# Side chains at the interface of a minibinder and chorismate mutase

The target is chorismate mutase, the enzyme that converts chorismate to prephenate on the way to phenylalanine and tyrosine. The site consists of one of its strands, neighboring helices and loops, and the C-terminal end of the chain.

Target sequence: MVLRLYGIRGATTVKENESQEILKETGRLLETIMQENRLLEENVVSIIFTTTPDLNAEFPAKAARQLGLNNTPLLGTVEADVPHGLPKCIRILIHAYLETGSEIKHVYLNEAVNLRPDMVQKTLSW

The starting design is a 66-residue minibinder: NRPLYVIFRDENGEYTVEELDLEDYLDDDGDIDFDKLDALADEYDARLVALLYYDKDGRLIMVEYQ

In silico complex, binder last:
Amino acid sequence: MVLRLYGIRGATTVKENESQEILKETGRLLETIMQENRLLEENVVSIIFTTTPDLNAEFPAKAARQLGLNNTPLLGTVEADVPHGLPKCIRILIHAYLETGSEIKHVYLNEAVNLRPDMVQKTLSW
Amino acid sequence: NRPLYVIFRDENGEYTVEELDLEDYLDDDGDIDFDKLDALADEYDARLVALLYYDKDGRLIMVEYQ
């Protein structure tokens, strides 16, 4: 068994800049990423959270502690303020060891599915 | 019922979209049964590229394979 380090990403949006909304949607995104990729905390090297500048009511990384990730290094930062970017967006990047050749699953929730409009149009155009 | 949209890519690089019944592809815990989807991909000689569906709370979920 040979392990490799992989990057796993996801994004979601919140409706309002409020602590409970930020924690709920971050927690859901993180939990979904971990479930879809069958991640255990022991496999995870680090988790990076970004928010768009319109989200400053809470630290998204707190949601990871609420899910019981007590030993994982967490880093939060603010995304570049791009005027045409998706507003109220939270992104997660996880670095984790998985078996070489593992199929990585990236997760997009709510309006963050629009970060891949080509995929949405292919599935919903009929 | 609740649709599950699946994008496959075959050996020639061609994309296909299938509309499935989400309930037929859930495991006992209510999560996506990826073993069933992998089996379907194998039947088509294709790879899974993405899933798109609504969860029980009505939230849109997209899973992108890499």

Strand 4 of the binder runs alongside target residues H106 to N110, pairing with them through backbone hydrogen bonds. Its other strands meet the target's C-terminal stretch, M119 to W126, and its first helix lies against target E36 and K105.

All structures and outcomes described here are computational predictions, and none has been tested by experiment. Every substitution is in the binder, and each mutant is made from, and compared with, the best design so far.

## Strand 4 and its surroundings

R59K is predicted to destabilize the complex severely. Binder R59 forms a salt bridge with target E25 and rests against target R28, despite the positive charges of that residue and target K24. With lysine, the binder has no reliable placement. Since the charge is unchanged, the reach or flat guanidinium group of arginine may matter in the starting design.

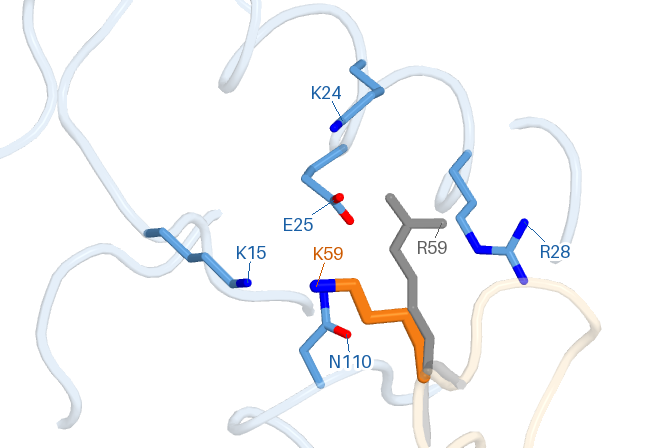
R59K overlaid on the earlier pose, with the old side chain gray, the new one orange, and target residues including K24, E25 and R28 blue. In every panel, a dashed line is a polar contact in that particular model; the description keeps to bonds found in a majority of the models.

The calculation strongly disfavors V63Y. Binder V63 lies against target K105, and its small, β-branched side chain suits a strand. Tyrosine may be too bulky here, although the mutant's pose is too uncertain to show a particular clash.

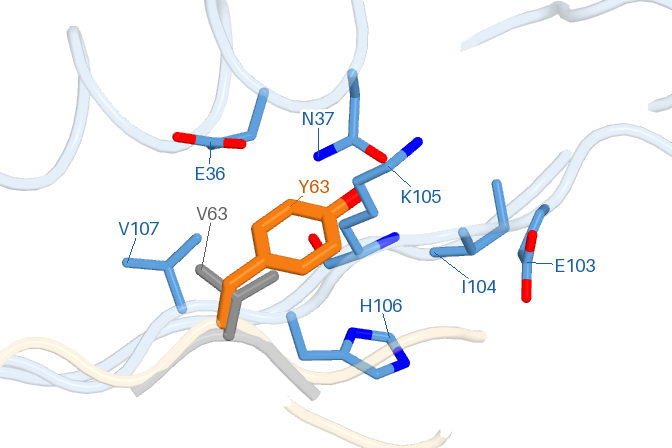
V63Y overlaid on the earlier pose, near target E36, K105 and V107.

The double mutant R59E/L60P is also heavily disfavored, and it yields no dependable model of the complex. Glutamate would put a negative charge where R59 pairs with target E25. Proline lacks an amide hydrogen and fits strands poorly, so it could disrupt the backbone pairing of binder L60 with target N110. Either substitution, or both, could be responsible.

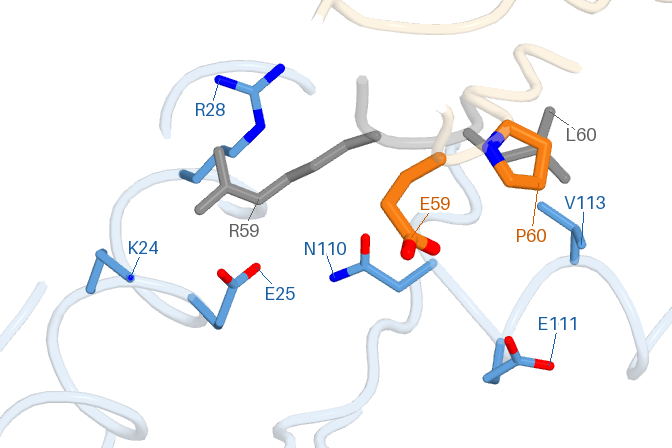
R59E/L60P overlaid on the earlier pose, near target E25, R28, N110 and V113.

L60I leaves predicted stability essentially unchanged. Isoleucine keeps the backbone hydrogen bond to target N110 and the contact with target V113, and adds packing against N110. Elsewhere, binder V49 loses touch with target M119, and binder Q66 loses a hydrogen bond to target H106. The gains and losses may offset each other, and leucine stays.

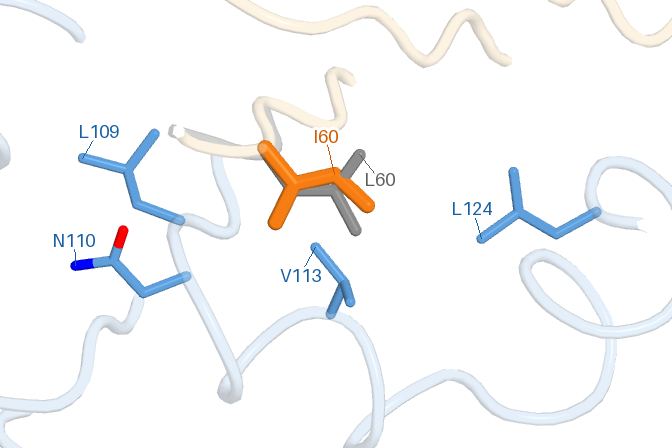
L60I beside target L109, N110 and V113.

M62H is predicted to be strongly destabilizing. Binder M62 pairs with the backbone of target Y108 while its side chain nestles among target Y108, V113, R116 and M119. Flexible, nonpolar methionine can adapt to such a cluster. The rigid, more polar histidine probably cannot, and the mutant has no clear bound arrangement.

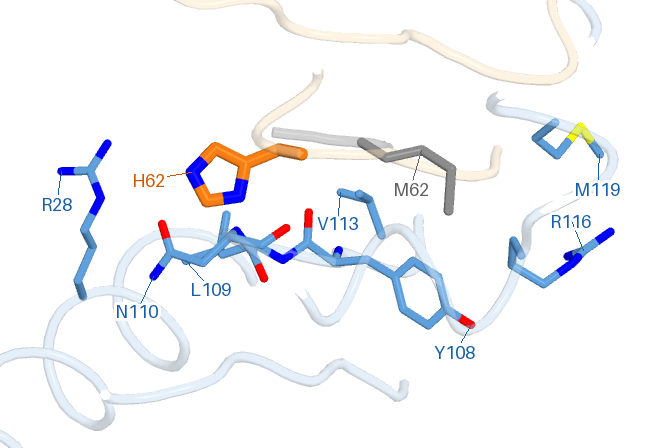
M62H overlaid on the earlier pose, among target Y108, V113, R116 and M119.

Q66Y is disfavored by a wide margin. Q66, the binder's last residue, makes a backbone hydrogen bond with target I104 and both touches and hydrogen-bonds to target H106. A large ring may be unable to take the slender amide's place, but no trustworthy pose is available to confirm this.

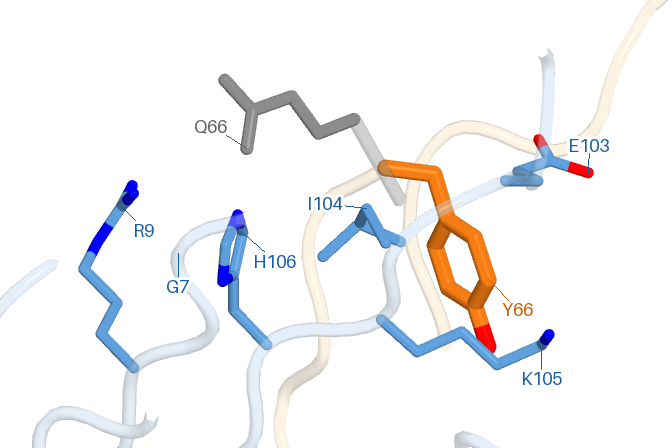
Q66Y overlaid on the earlier pose, near target R9, I104 and H106.

## Facing target R28 and the C-terminal stretch

E19G/D55N is predicted to destabilize the complex greatly. Binder E19, in strand 2, leans on target W126, and binder D55, in strand 3, forms a salt bridge with target R28. Glycine removes a side chain and tends to loosen strands, while asparagine removes the bridge's negative charge. The mutant cannot be placed with confidence, and the two effects cannot be separated.

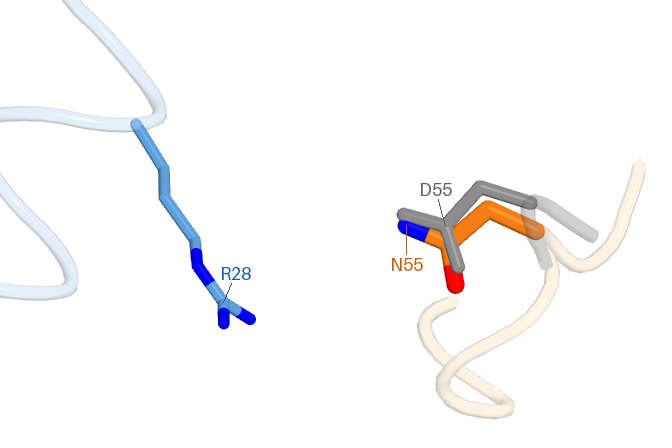
The D55N substitution beside target R28.

L60K is predicted to stabilize the complex greatly, and it becomes the best design so far. Lysine preserves the backbone bond to target N110 and the contact with target V113, and also packs against target N110 and W126. Its long hydrocarbon stem probably reaches farther than leucine or isoleucine while leaving the charged tip in water. Binder Y5 also gains a hydrogen bond to target S125, and binder L52 gains contacts with target V120 and W126, though binder I7 loses target T123. Later mutants all carry K60.

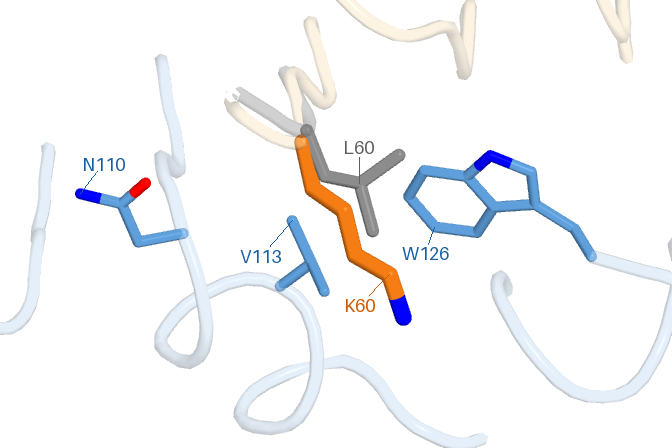
L60K with target N110, V113 and W126.

## The middle of strand 4 and helix 1

With M62F, the calculation predicts a large destabilization. Phenylalanine keeps all of methionine's partners and adds target V120, but binder Y5 loses its contacts with target S125 and W126, and binder I7 loses target K122. The stiff ring may fit only by shifting strand 1. An added local contact can therefore accompany a poorer interface overall.

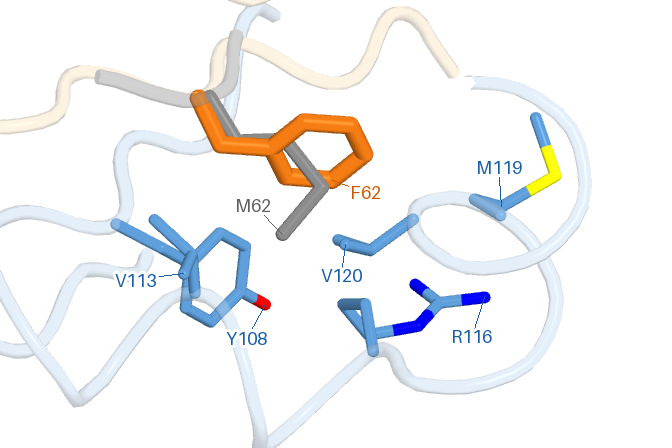
M62F among target Y108, V113, R116, M119 and V120.

V63H is disfavored. Histidine lies against target E36 and gives up valine's contact with target K105. Together with V63Y, this suggests that a compact, strand-forming side chain suits the position better than a ring.

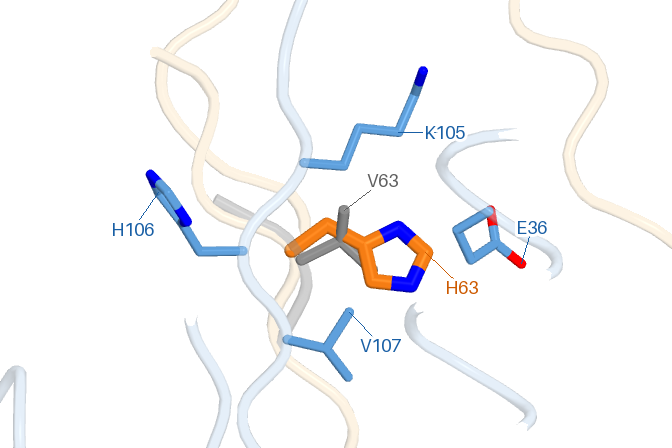
V63H near target E36 and K105.

The calculation favors F34Y. In helix 1, binder F34 rests against target E36 and K105. Tyrosine keeps both contacts and adds a hydrogen bond to E36, a likely source of the gain because its hydroxyl can donate to a carboxylate. Binder E64 also shifts its packing from target H106 to Y108, and binder Q66 settles against target I104. F34Y/L60K is now the best design so far.

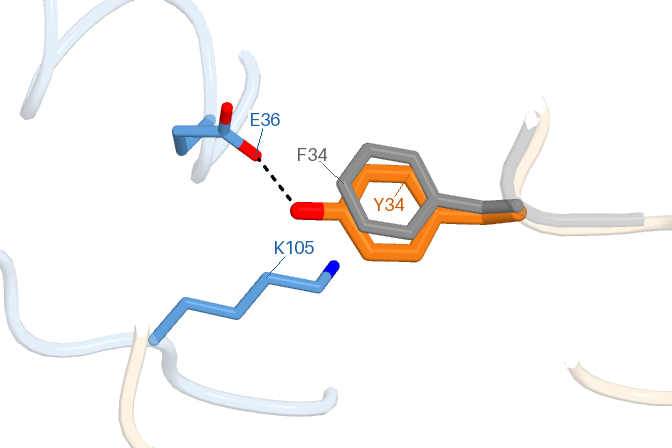
F34Y with target E36 and K105.

## Where strands 3 and 4 meet

R59Y is predicted to destabilize the complex sharply. In the best design so far, binder R59 bridges to target E25 and touches target R28 and N110. Tyrosine cannot form that salt bridge and may crowd its neighbors, but without a credible pose the cause remains uncertain.

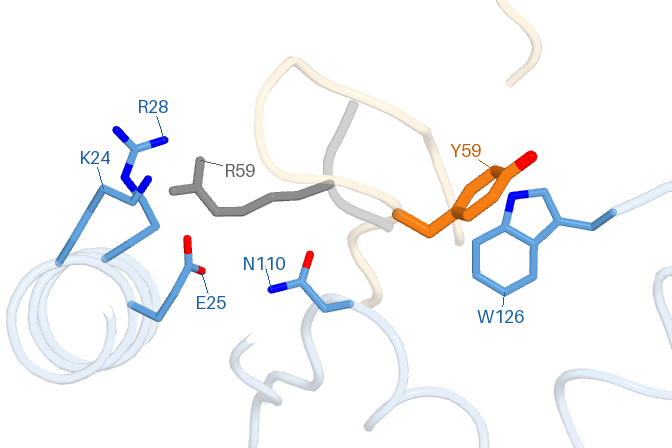
R59Y overlaid on the earlier pose, near target E25, R28 and N110.

Y54F, in strand 3, is disfavored by the calculation. Binder Y54 touches target W126, whereas phenylalanine makes no consistent contact with the target. Binder V49 and L52 lose target M119 and V120, respectively, and binder E64 loses its hydrogen bond to target Y108. New contacts, including a salt bridge from binder K60 to target E111, apparently do not compensate. The hydroxyl may help seat the target's tail.

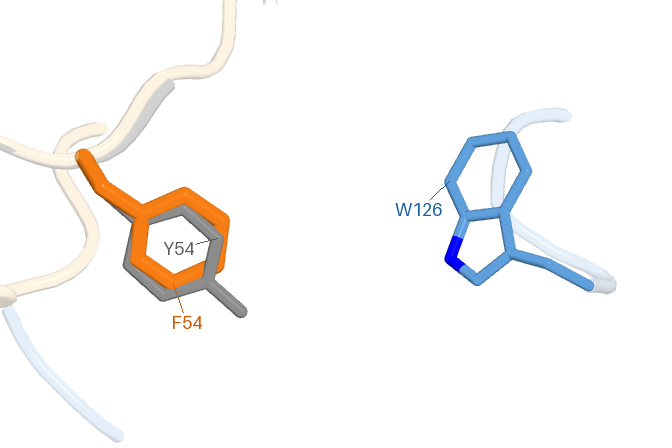
Y54F beside target W126.

R59N makes no appreciable difference to predicted stability and is not kept. The short, neutral asparagine only grazes target R28 and N110. It gives up the attraction to target E25 but also escapes repulsion from target R28, and these may cancel. The salt bridge thus looks dispensable in this design, so its loss alone is unlikely to explain R59Y.

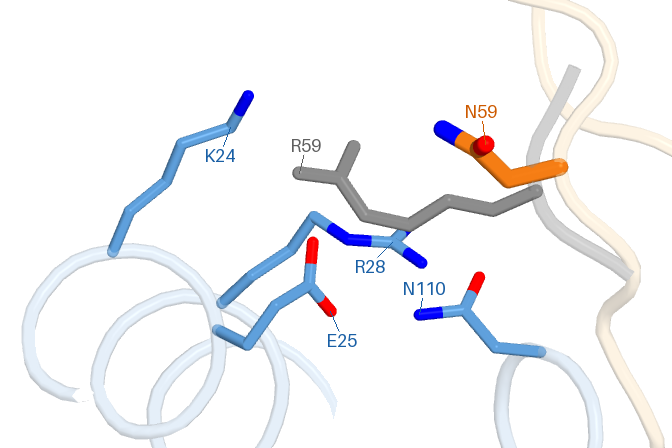
R59N near target K24, E25, R28 and N110.

## Along the paired strands

M62Y is strongly disfavored. Tyrosine retains the backbone bond to target Y108 but trades contact with target M119 for V120. Strands 1 and 2 pick up some contacts, yet binder Y5 loses target T123 and S125, and binder I7 loses target K122. The resemblance to M62F suggests that a ring here disturbs packing well beyond its own neighbors.

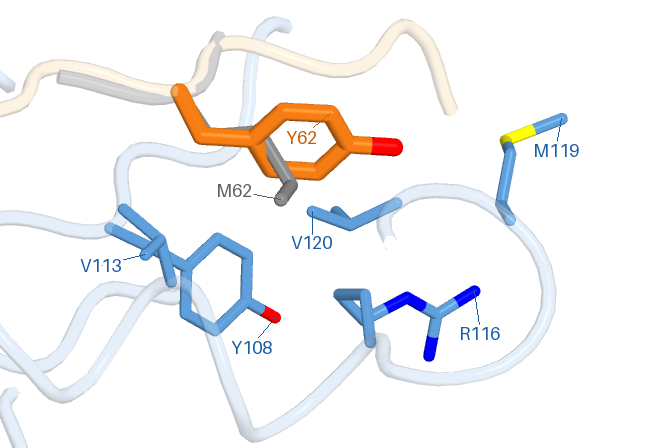
M62Y among target Y108, V113, R116 and V120.

R59N/E64T is predicted to stabilize the complex, and both substitutions join the best design so far. Binder N59 again only brushes the target. Threonine keeps the backbone bond to target H106 and the packing against target Y108, but gives up glutamate's salt bridges with target R9 and R116 and its hydrogen bond to Y108. Binder Q66 exchanges its hydrogen bonds with target I104 and H106 for one from its backbone to target R116.

Because R59N alone is neutral in the same design, the gain points to E64T, alone or in concert with N59. The contacts do not readily explain it, since several attractive interactions disappear. Threonine's preference for strands is one possible reason.

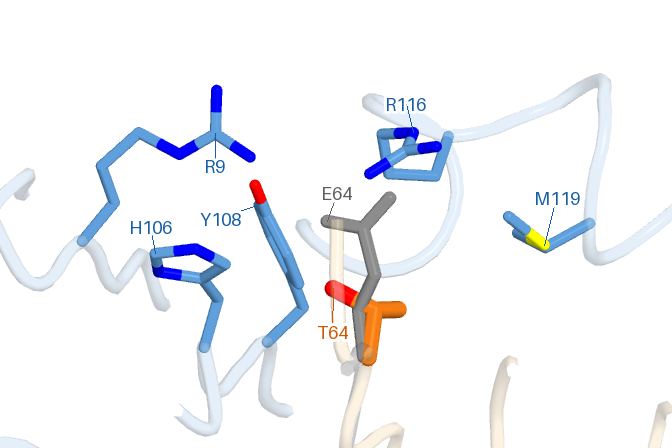
The E64T substitution near target R9, H106, Y108 and R116.

## The sheet against the target's tail

Y5R/L52I is predicted to destabilize the complex and is not carried forward. Arginine still lies against target T123 and W126, but replaces tyrosine's hydrogen bond to target S125 with one to the T123 backbone. Isoleucine keeps target T123 and W126 but loses leucine's contact with target V120, and binder K60 parts from W126. Looser packing around the tail is a plausible cause, though neither substitution is tested alone.

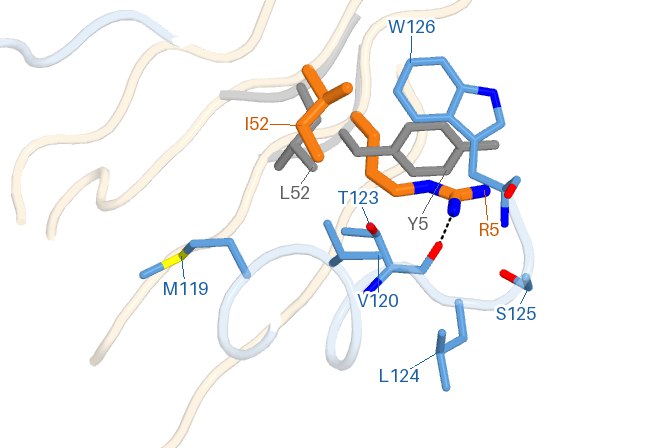
Y5R/L52I near target V120, T123, S125 and W126.

## The whole interface

The best design overall is F34Y/R59N/L60K/E64T, which the calculation favors strongly over the starting design and models with a confident interface.

Final sequence: NRPLYVIFRDENGEYTVEELDLEDYLDDDGDIDYDKLDALADEYDARLVALLYYDKDGNKIMVTYQ

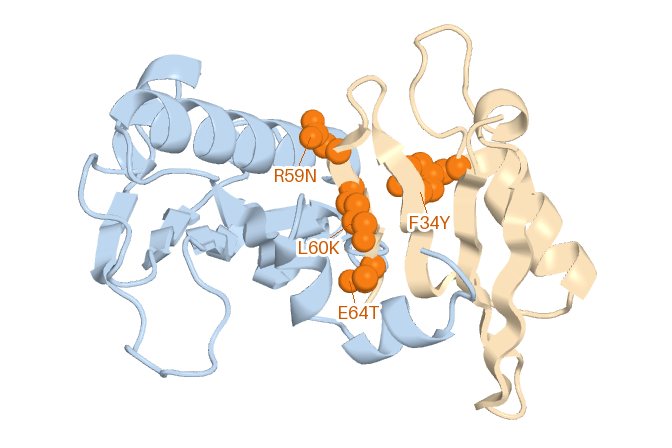
The final complex, with the target pale blue, the binder pale orange, and the side chains changed by F34Y/R59N/L60K/E64T as orange spheres.

The predictions favor a binder whose positions 60, 62 and 64 pair with the backbone of target N110, Y108 and H106. Along that strand they prefer a long lysine at 60, flexible methionine at 62, compact valine at 63, and threonine at 64 in combination with asparagine at 59. Around it, they favor tyrosine at 34 for a hydrogen bond to target E36, and tyrosine at 54 against target W126. Binder Y5 and L52 cover the target's tail and binder D55 pairs with target R28, although the case for keeping these three rests on double mutants.

The calculations argue against rings at binder positions 62 and 63, tyrosine at 66, and lysine or tyrosine at 59. Proline and glycine in the strands also look risky, though each appears only alongside another substitution. Overall, the favored designs preserve both the central strand pairing and the packing against the target's C-terminal stretch, even where they give up salt bridges.